# Designing a minibinder for a glutathione S-transferase family protein

The target is a glutathione S-transferase family protein from Gammaproteobacteria.

Target sequence: MKLYGALASPYVARVAMFASLKGIDLPMESPPGGMGSDEYRRINPTGKIPSLMTGGHCIAESEVICEYLESVYPEPALIPADPLGQAQTRMVSRMTDLYVAPHNSPLRSMKDPAHRKQAVIDRQAKEFAHGFSIIAHYMGPGPFAVGDQPTMGDCALAPFIGMLRRGVFPFFTEIPDPTVGDGRLVDWWNALEGHPACKLSIDTYDESLDDFLKWLADRLAKREQGDG

Starting binder: MMKEAVLVLKSGGEYAVLALEYTEDKLKVEQVFEFTKEEVKKIKKLAKKPMPEEKAEKLLERVKKQLKGVDDFIDFDNIDEAKIYLLDPEED

Folding the sequences together gives this model.
């Protein structure tokens, strides 16, 4: 069983965090021919990452992959046993993808003052605020996304917050970080930071860029040492 | 055999670095995180001389075609800079 992906993707990181919290050793590699290639599209027609290869089958969609892993490795449970807890977990995951994730793409090129369109930024700011409000409402008292233990809901949102902290919040004052200051998502983030396994996953996602930069520097240094 | 390179893109005030493996007929592209200007300066300093602009543009067009419809991060319609650096020793 292996995961086609790169940790830089928050959707891949979602599955990686889920697998880590379950104690699953899930090898990760690039898809054949890379993302979007004709070779990969023959296995997974979406051409996107992540996908899971298991028993000769390719399973696409990060949430579906997590549900599959939950079914195959039921302990420790990352989806509550009770029907309401199951619904809450899936709501947080789906609402991340429906009400938060889509608002990043319209902001491309808006960090450049020459391409800045304030009306677009203001619209995305409203949409982000609405999306985070929706998620906070359905999370309930917590402190995790659903109850007092990590679930698939935490795995769905946490890497996406990491991505937004890198590429959105520092550049658009109109879009404040919902995990800073006061509120439900602040309490949620503090709970993740206080949970050793969740914190490890958050740090691993954040460190993946540094790991790549170290690899690249070493690779280029070896190229330079080719004179002998 | 497959050559290895990195593509450093500046798009809309952001930097992206992509690892490439390629031949004339095959292309393997991985997407990496958005990089800070400072990190990109380090990469450019270490990588030194980029691929000639004409070759870089041809390879960039192959990357754009492959990532069409699957990448949401890179704004390929607003590229301010694209530099490609070989990771393999160059032959004359």
């Amino acid at each position: 069983m292996k995961l086609y992906g790169a940790l830089a993707s928050p959707y891949v990181a979602r599955v990686a965090m889920f697998a880590s919290l379950k104690g699953i050793d899930l090898p990760m590699e690039s898809p054949p021919g890379g993302m979007g290639s004709d070779e990969y599209r023959r296995i997974n027609p979406t051409g996107k990452i992540p996908s899971l290869m298991t028993g000769g089958h390719c399973i696409a969609e990060s949430e579906v992959i997590c549900e599959y892993l939950e079914s195959v490795y039921p302990e420790p449970a990352l989806i509550p046993a009770d029907p309401l807890g199951q619904a809450q977990t899936r709501m947080v995951s789906r609402m991340t993808d429906l009400y938060v994730a889509p608002h990043n793409s319209p902001l491309r090129s808006m960090k450049d003052p020459a391409h800045r369109k304030q009306a677009v930024i203001d619209r995305q700011a409203k949409e982000f605020a609405h999306g985070f409000s929706i998620i906070a409402h359905y999370m309930g008292p917590g402190p995790f996304a659903v109850g007092d233990q990590p679930t698939m809901g935490d795995c769905a949102l946490a890497p996406f917050i990491g991505m937004l902290r890198r590429g959105v919040f520092p550049f658009f004052t109109e879009i404040p970080d919902p995990t800073v200051g006061d509120g439900r998502l602040v309490d949620w983030w503090n709970a993740l930071e206080g949970h050793p396994a969740c914190k490890l996953s958050i740090d691993t996602y954040d460190e993946s860029l540094d790991d790549f930069l170290k690899w690249l520097a070493d690779r280029l240094a070896k190229r330079e040492q080719g004179d002998g | 055999m497959m050559k290895e390179a990195v593509l450093v893109l500046k798009s809309g005030g952001e930097y992206a670095v992509l690892a490439l493996e390629y031949t004339e007929d095959k292309l393997k592209v991985e997407q990496v995180f958005e990089f800070t200007k400072e990190e990109v300066k380090k990469i450019k300093k270490l990588a030194k001389k980029p691929m000639p602009e004409e070759k870089a543009e041809k390879l960039l067009e192959r990357v754009k075609k492959q990532l069409k419809g699957v990448d949401d991060f890179i704004d390929f319609d607003n590229i301010d800079e694209a530099k490609i650096y070989l990771l393999d020793p160059e032959e004359d």

All structures and binding effects described here are computed predictions, not experimental observations.

## Round 1: G12K

The binder's Gly12 sits in a loop, grazing the target's Ser109, Lys111 and Asp112. Would G12K tighten or loosen the grip on the target?

Prediction: Tighten it, so this becomes the best design so far. Lys12 only brushes the target's Ser109 and His115, but the binder's Glu14 moves from target Lys111 to Arg108 and Ser109, and its Glu39 forms a salt bridge with target Arg166. The benefit may come from this rearrangement.

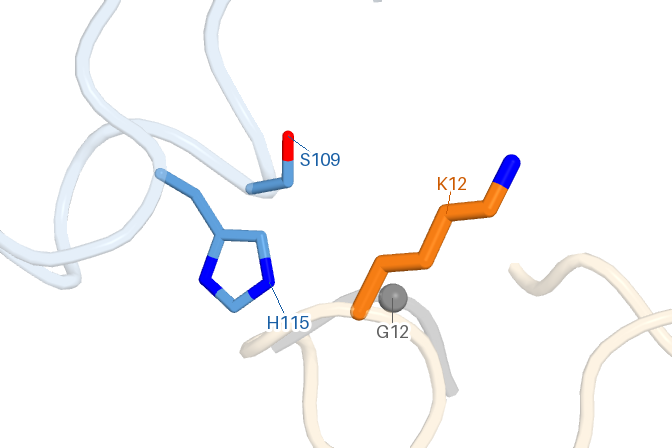
G12K near target Ser109 and His115, with the old binder laid onto the new pose, the old residue gray, the new one orange and target residues blue. The close-ups each come from a single predicted structure, whose polar contacts are dashed; the description keeps to bonds found in a majority of the models.

## Round 2: K28V and I84V

On the binder's strands, Lys28 rests against target Gly33, while Ile84 makes no lasting contact. Is this a worse binder after K28V and I84V than the best design so far?

Prediction: No, it binds better, and both substitutions are kept. Val28 still meets Gly33, Val84 makes no lasting contact either, and binder Glu14 gains a salt bridge with target Arg108. Valine favors strands and may steady the fold, though neither substitution can be credited alone.

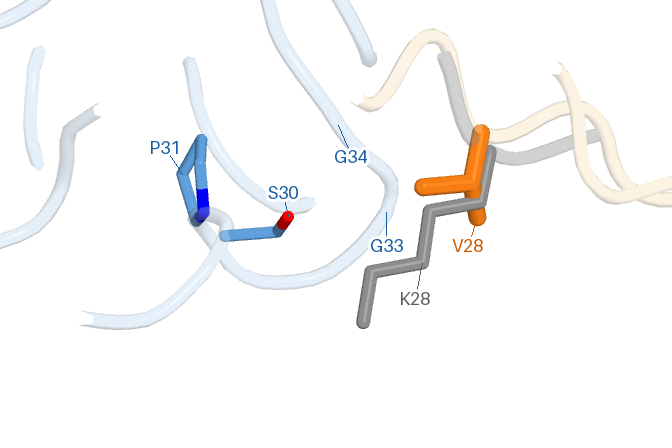
K28V beside target Ser30, Pro31, Gly33 and Gly34.

## Round 3: L86D and L87Y

The binder's Leu86 makes a backbone hydrogen bond to target Arg223. Its loop neighbor Leu87 lies against the target's Trp215, Leu216 and Leu220, with a backbone hydrogen bond to Arg219. Are L86D and L87Y likely to strengthen binding?

Prediction: No, they probably weaken it greatly. Asp86 keeps the backbone bond, but Tyr87 touches only Arg223. Leaving the hydrophobic patch is a plausible cause, although the new charge at 86 may contribute.

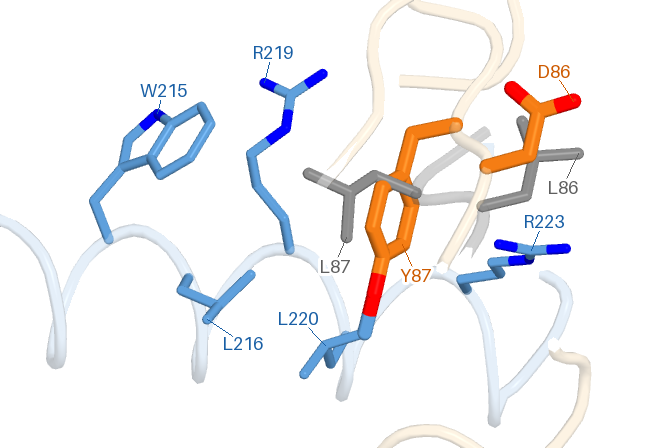
L86D and L87Y with target Trp215, Leu216, Arg219, Leu220 and Arg223.

## Round 4: D72E and I74Q

In a binder loop, Asp72 hydrogen-bonds through its backbone to target Arg108, which Ile74 lightly touches. Which word fits binding after D72E and I74Q: stronger or weaker?

Prediction: Much weaker. The binder shifts on the target, Glu72 only skims Met35 and Arg108, and Gln74 finds no stable partner. The loop's shape may depend on the short aspartate, the hydrophobic isoleucine or both.

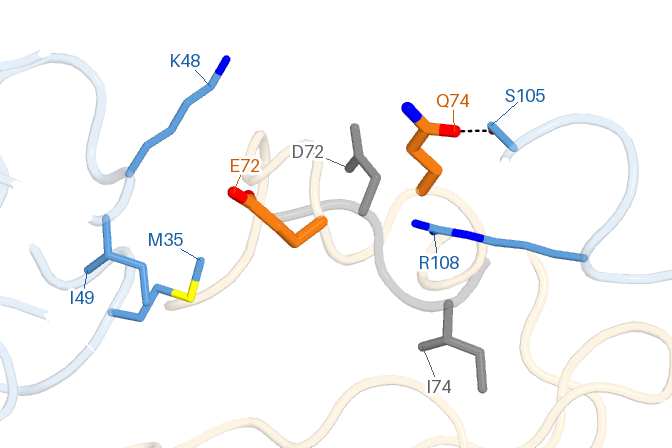
D72E and I74Q near target Met35, Lys48 and Arg108, with the old binder laid onto the new pose.

## Round 5: A19K

Ala19, on a binder strand, just reaches target Phe212. How does A19K change affinity for the target?

Prediction: It probably leaves it unchanged, and Ala19 stays. Lys19 lies against the target's Phe212 and Trp215. Its long carbon chain can cover aromatic rings, but the cost of confining a flexible, charged residue may cancel the gain.

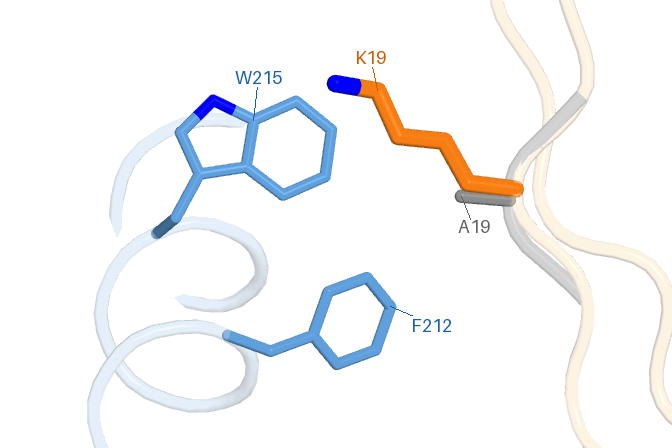
A19K beside target Phe212 and Trp215.

## Round 6: E34Q and I43A

The binder's strand residue Glu34 forms a salt bridge with target Arg108, and its helix residue Ile43 nestles against target Leu213 and Leu216. Would E34Q and I43A tighten or loosen the grip?

Prediction: Loosen it considerably. Gln34 only grazes target Lys111, and Ala43 scarcely reaches Leu216 and Leu220. A charge pair and a hydrophobic contact disappear together, so either could explain the drop.

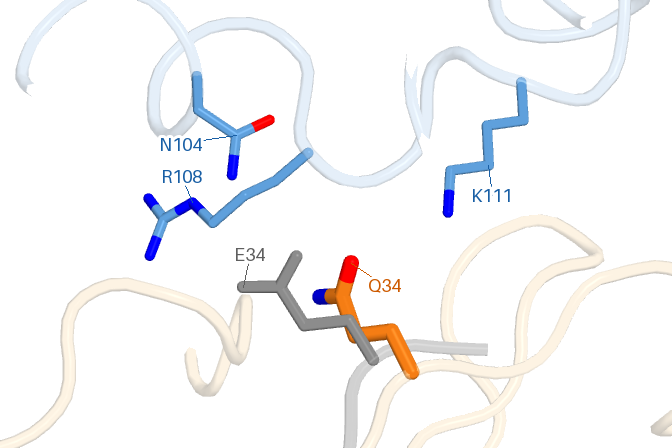
E34Q near target Asn104, Arg108 and Lys111.

## Round 7: V17M and D88W

Val17, on a binder strand, sits against target Phe212, while the binder's loop residue Asp88 pairs with target Arg219. Do V17M and D88W make a worse binder than the best design so far?

Prediction: Yes, it binds worse. Met17 only brushes Phe212 and Leu216, and Trp88 gives up the salt bridge to rest on target Gly228. Both side chains are larger, yet each seems to fit less well.

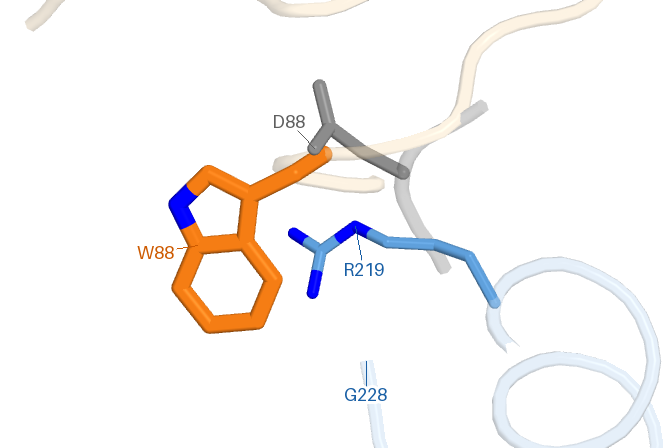
D88W with target Arg219 and Gly228.

## Round 8: F33T and L46E

The binder's strand residue Phe33 spans target Ala8, Leu209 and Phe212. Its helix residue Leu46 lightly touches target Leu220 and Arg223. Are F33T and L46E likely to strengthen binding?

Prediction: No, they probably weaken it sharply. Thr33 keeps Leu209 and Phe212 but loses Ala8, while Glu46 meets Leu220 and comes close to target Glu224. Reduced hydrophobic cover and repulsion between the acids are both plausible costs.

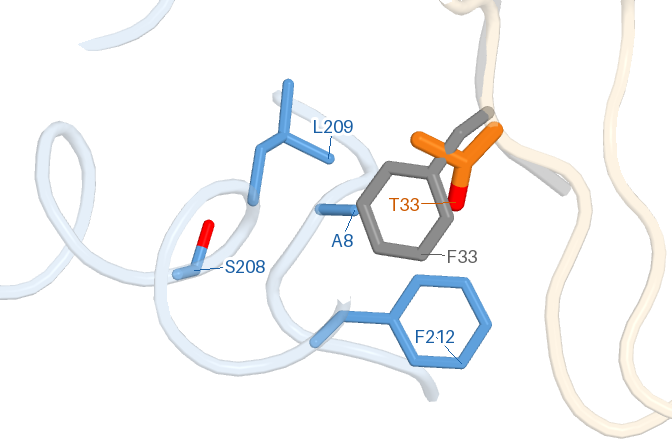
F33T with target Ala8, Ser208, Leu209 and Phe212.

## Round 9: V29F and E34K

On one binder strand, Val29 skims target Gly34 and Met35, and Glu34 pairs with target Arg108. Pick the word for binding with V29F and E34K: stronger or weaker?

Prediction: Far weaker. Phe29 makes only faint contacts despite its bulk. Lys34 loses the salt bridge and puts a positive charge near the target's Arg108 and Arg166. That reversal is a likely culprit, though it is not tested alone.

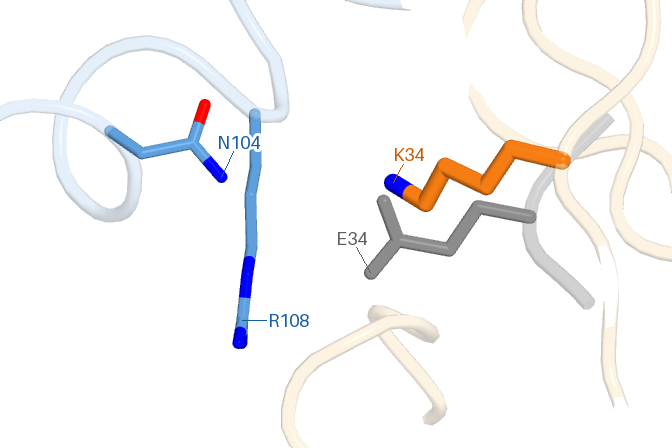
E34K near target Asn104 and Arg108.

## Round 10: Q66Y

Gln66, on a binder helix, hydrogen-bonds to the backbone of target Gly33 and Met35 and leans on Gly36 and Ser37. How does Q66Y change affinity?

Prediction: It probably lowers it. Tyr66 still leans on Gly36 and Ser37, but both hydrogen bonds are gone. This glycine-rich loop exposes its backbone, which a glutamine amide appears to serve better than an aromatic ring.

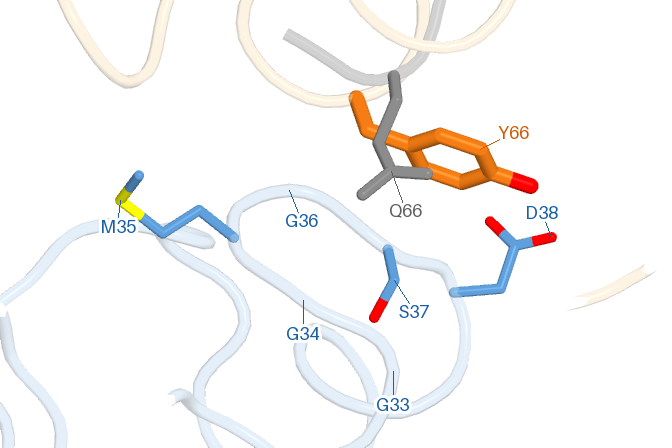
Q66Y against the target stretch from Gly33 to Asp38.

## Round 11: A47M

The binder's helix residue Ala47 touches target Leu220 and makes a backbone hydrogen bond to Arg223. Would A47M tighten or loosen the grip?

Prediction: Loosen it. Met47 reaches target Leu216 but loses both original contacts. A small side chain probably lets the helices approach closely enough for the backbone bond to form.

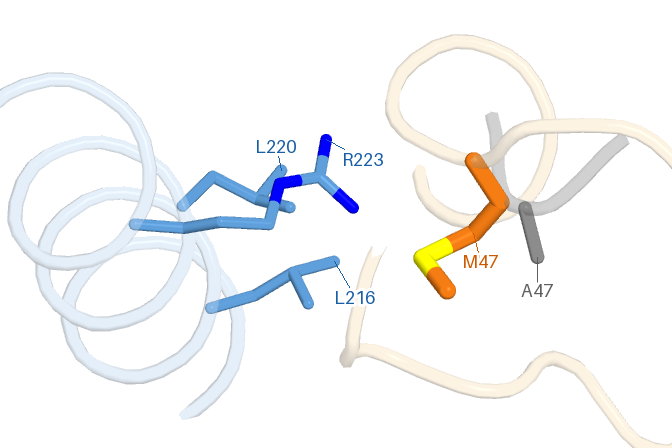
A47M with target Leu216, Leu220 and Arg223.

## Round 12: E34Y and I74F

The binder's Glu34 forms a salt bridge with target Arg108, and its Ile74 grazes the same arginine. Is the binder worse after E34Y and I74F than the best design so far?

Prediction: Yes, it binds worse. Tyr34 only brushes target Arg166, and Phe74 remains in faint contact with Arg108. Aromatic rings can stack on arginine, but neither does so firmly here. New contacts elsewhere, including binder Asp72 with target Lys48, apparently cannot compensate.

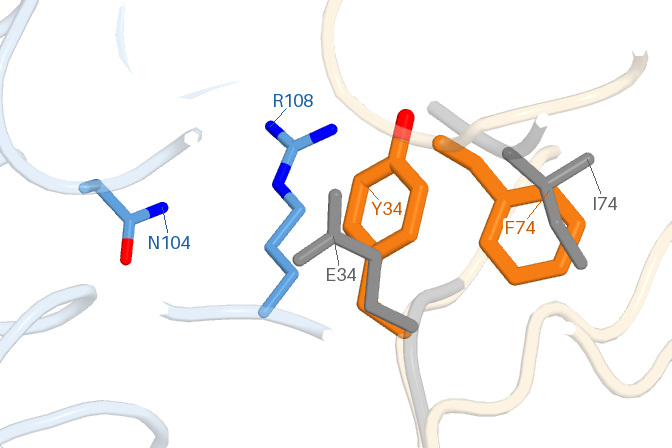
E34Y and I74F near target Asn104 and Arg108.

## Round 13: V28I

The binder's Val28 rests on target Gly33. Is V28I likely to strengthen binding?

Prediction: No, it is probably neutral, and Val28 stays. Ile28 touches both Gly33 and Gly34 of the target. The two branched side chains suit a strand similarly, and an extra carbon seems to add little on this loop.

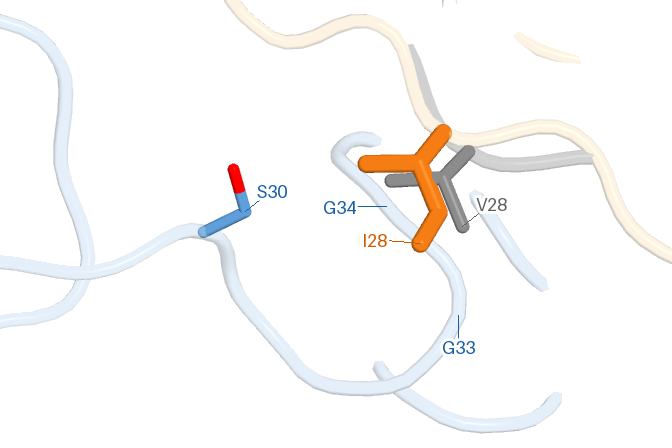
V28I beside target Ser30, Gly33 and Gly34.

## Round 14: E34D

The binder's Glu34 lies along target Arg108 and pairs with its charge. Which describes binding with E34D: stronger or weaker?

Prediction: Neither; about equal, so Glu34 stays. The shorter Asp34 forms a salt bridge with target Lys111 instead. Negative charge may matter more here than the exact partner. That fits the losses with glutamine, lysine and tyrosine, although each of those comes with a second substitution.

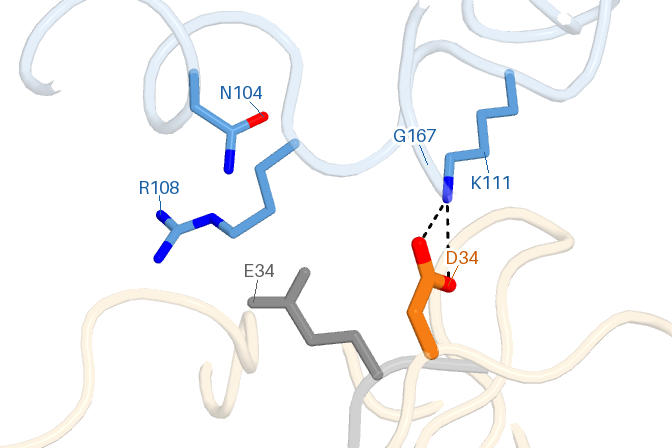
E34D with target Asn104, Arg108, Lys111 and Gly167.

## Round 15: V70W

Val70, in a binder loop, sits against target Gly47 and Lys48. How does V70W change affinity?

Prediction: It probably leaves it unchanged, and Val70 is retained. Trp70 covers the target's Met35, Gly36 and Gly47 and hydrogen-bonds to the Gly47 backbone. However, binder Gln66 loses its bond to target Gly33, and binder Ala47 leaves target Leu220, so gains and losses may balance.

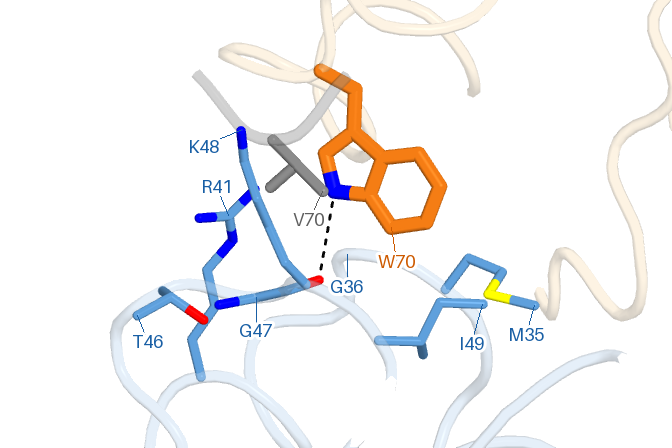
V70W among target Met35, Gly36, Gly47 and Lys48.

## Round 16: L87N and P89V

The binder's Leu87 covers target Trp215, Leu216 and Leu220 and bonds through its backbone to Arg219. Nearby, binder Pro89 skims target Arg223, Gly226 and Asp227. Would L87N and P89V tighten or loosen the grip?

Prediction: Loosen it severely. The variant cannot be placed reliably on the target, so its contacts are unknown. Polar asparagine is probably a poor match for the hydrophobic patch, and removing proline may also make the loop floppier.

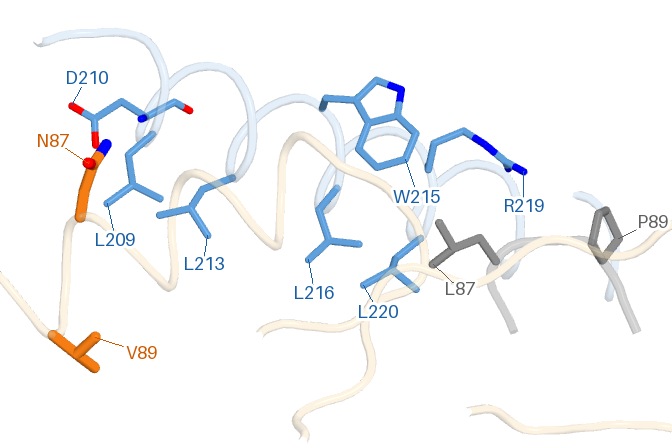
L87N and P89V near target Trp215, Leu216, Arg219 and Leu220, with the variant laid onto the earlier design's pose.

## Round 17: F35Y and Q66E

The binder's loop residue Phe35 presses on target Leu209, Phe212 and Leu213, while its Gln66 bonds to the backbone of target Gly33 and Met35. Do F35Y and Q66E give a worse binder than the best design so far?

Prediction: Yes, it binds much worse, and no trustworthy binding arrangement emerges, so any explanation is tentative. Tyrosine may bring a hydroxyl into a hydrophobic site, and glutamate cannot donate hydrogen bonds to backbone carbonyls as glutamine can.

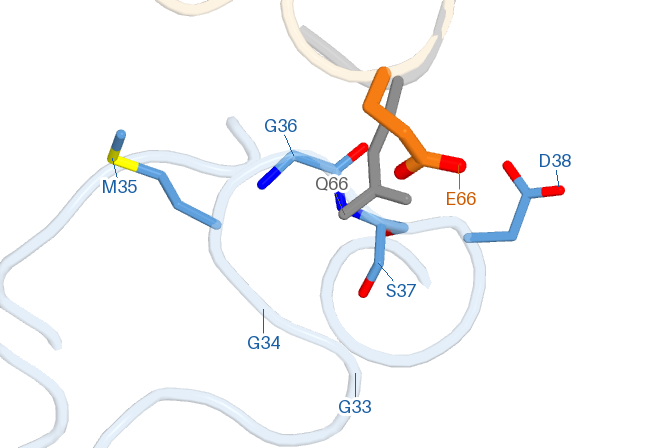
Q66E beside the target stretch from Gly33 to Asp38.

## Round 18: E14N and F35L

The binder's strand residue Glu14 touches target Ser109 and forms a salt bridge with Arg108. Its Phe35 presses on target Leu209, Phe212 and Leu213. Are E14N and F35L likely to strengthen binding?

Prediction: Yes, likely, and both are kept. Asn14 rests on Arg108 and hydrogen-bonds to target Lys111, while Leu35 touches only Leu209. Elsewhere, the binder's Glu34, Phe33 and Leu46 gain contacts with the target's Lys111, Ser208 and Ala217, respectively. Smaller side chains may let the surfaces settle together, but the two effects cannot be separated.

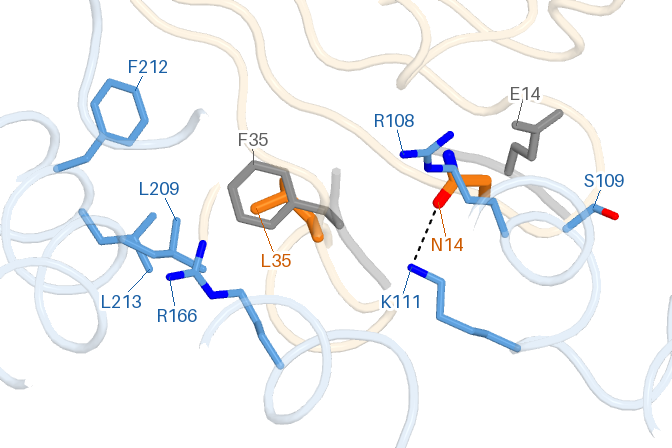
E14N and F35L with target Arg108, Lys111, Leu209, Phe212 and Leu213.

## The resulting design

The best design overall carries G12K, E14N, K28V, F35L and I84V. It is predicted to bind far better than the starting binder, with a confidently modelled interface.

Final binder: MMKEAVLVLKSKGNYAVLALEYTEDKLVVEQVFELTKEEVKKIKKLAKKPMPEEKAEKLLERVKKQLKGVDDFIDFDNIDEAKVYLLDPEED

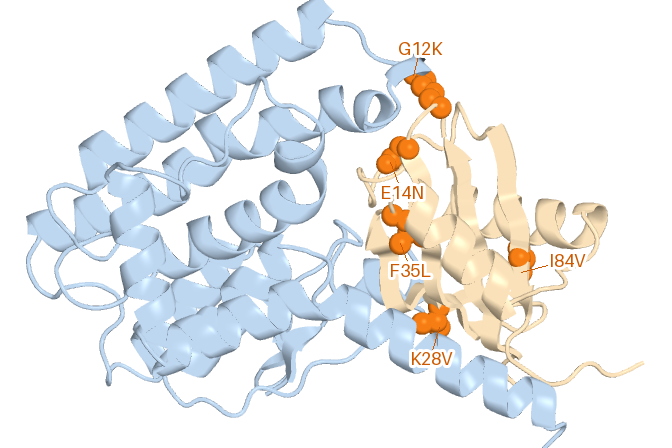
The whole final complex, with the target pale blue, the binder pale orange and side chains that differ from the start as orange spheres.

## What this target wants from a binder

The predictions favor hydrophobic cover along the target helix from Leu209 to Leu220, supplied by the binder's Val17, Phe33, Leu35, Ile43, Leu46 and Leu87. Fit seems to count for more than size: leucine serves at 35, and alanine is preferred to methionine at 47. On the same helix, target Arg219 pairs with binder Glu4 and Asp88, while Arg223 bonds to the binder backbone at 47 and 86.

Around the target's Arg108 and Lys111, the models favor an acid at binder position 34, either glutamate or aspartate, along with Lys12 and the loop holding Asp72 and Ile74. Position 14 need not be charged, since the best design has asparagine there. At the target loop from Gly33 to Ser37, they favor the hydrogen-bonding amide of binder Gln66, with valine sufficient at 28 and 70.

The predictions argue against a ring at binder position 66 and a long side chain at 47. Less certainly, because these substitutions come in pairs, they discourage removing the acid at 34 or 88, shrinking 33 or 43, adding polar groups at 35 or 87, and placing an acid near target Glu224. Extra contact alone, as at binder positions 19, 28 and 70, brings no predicted gain.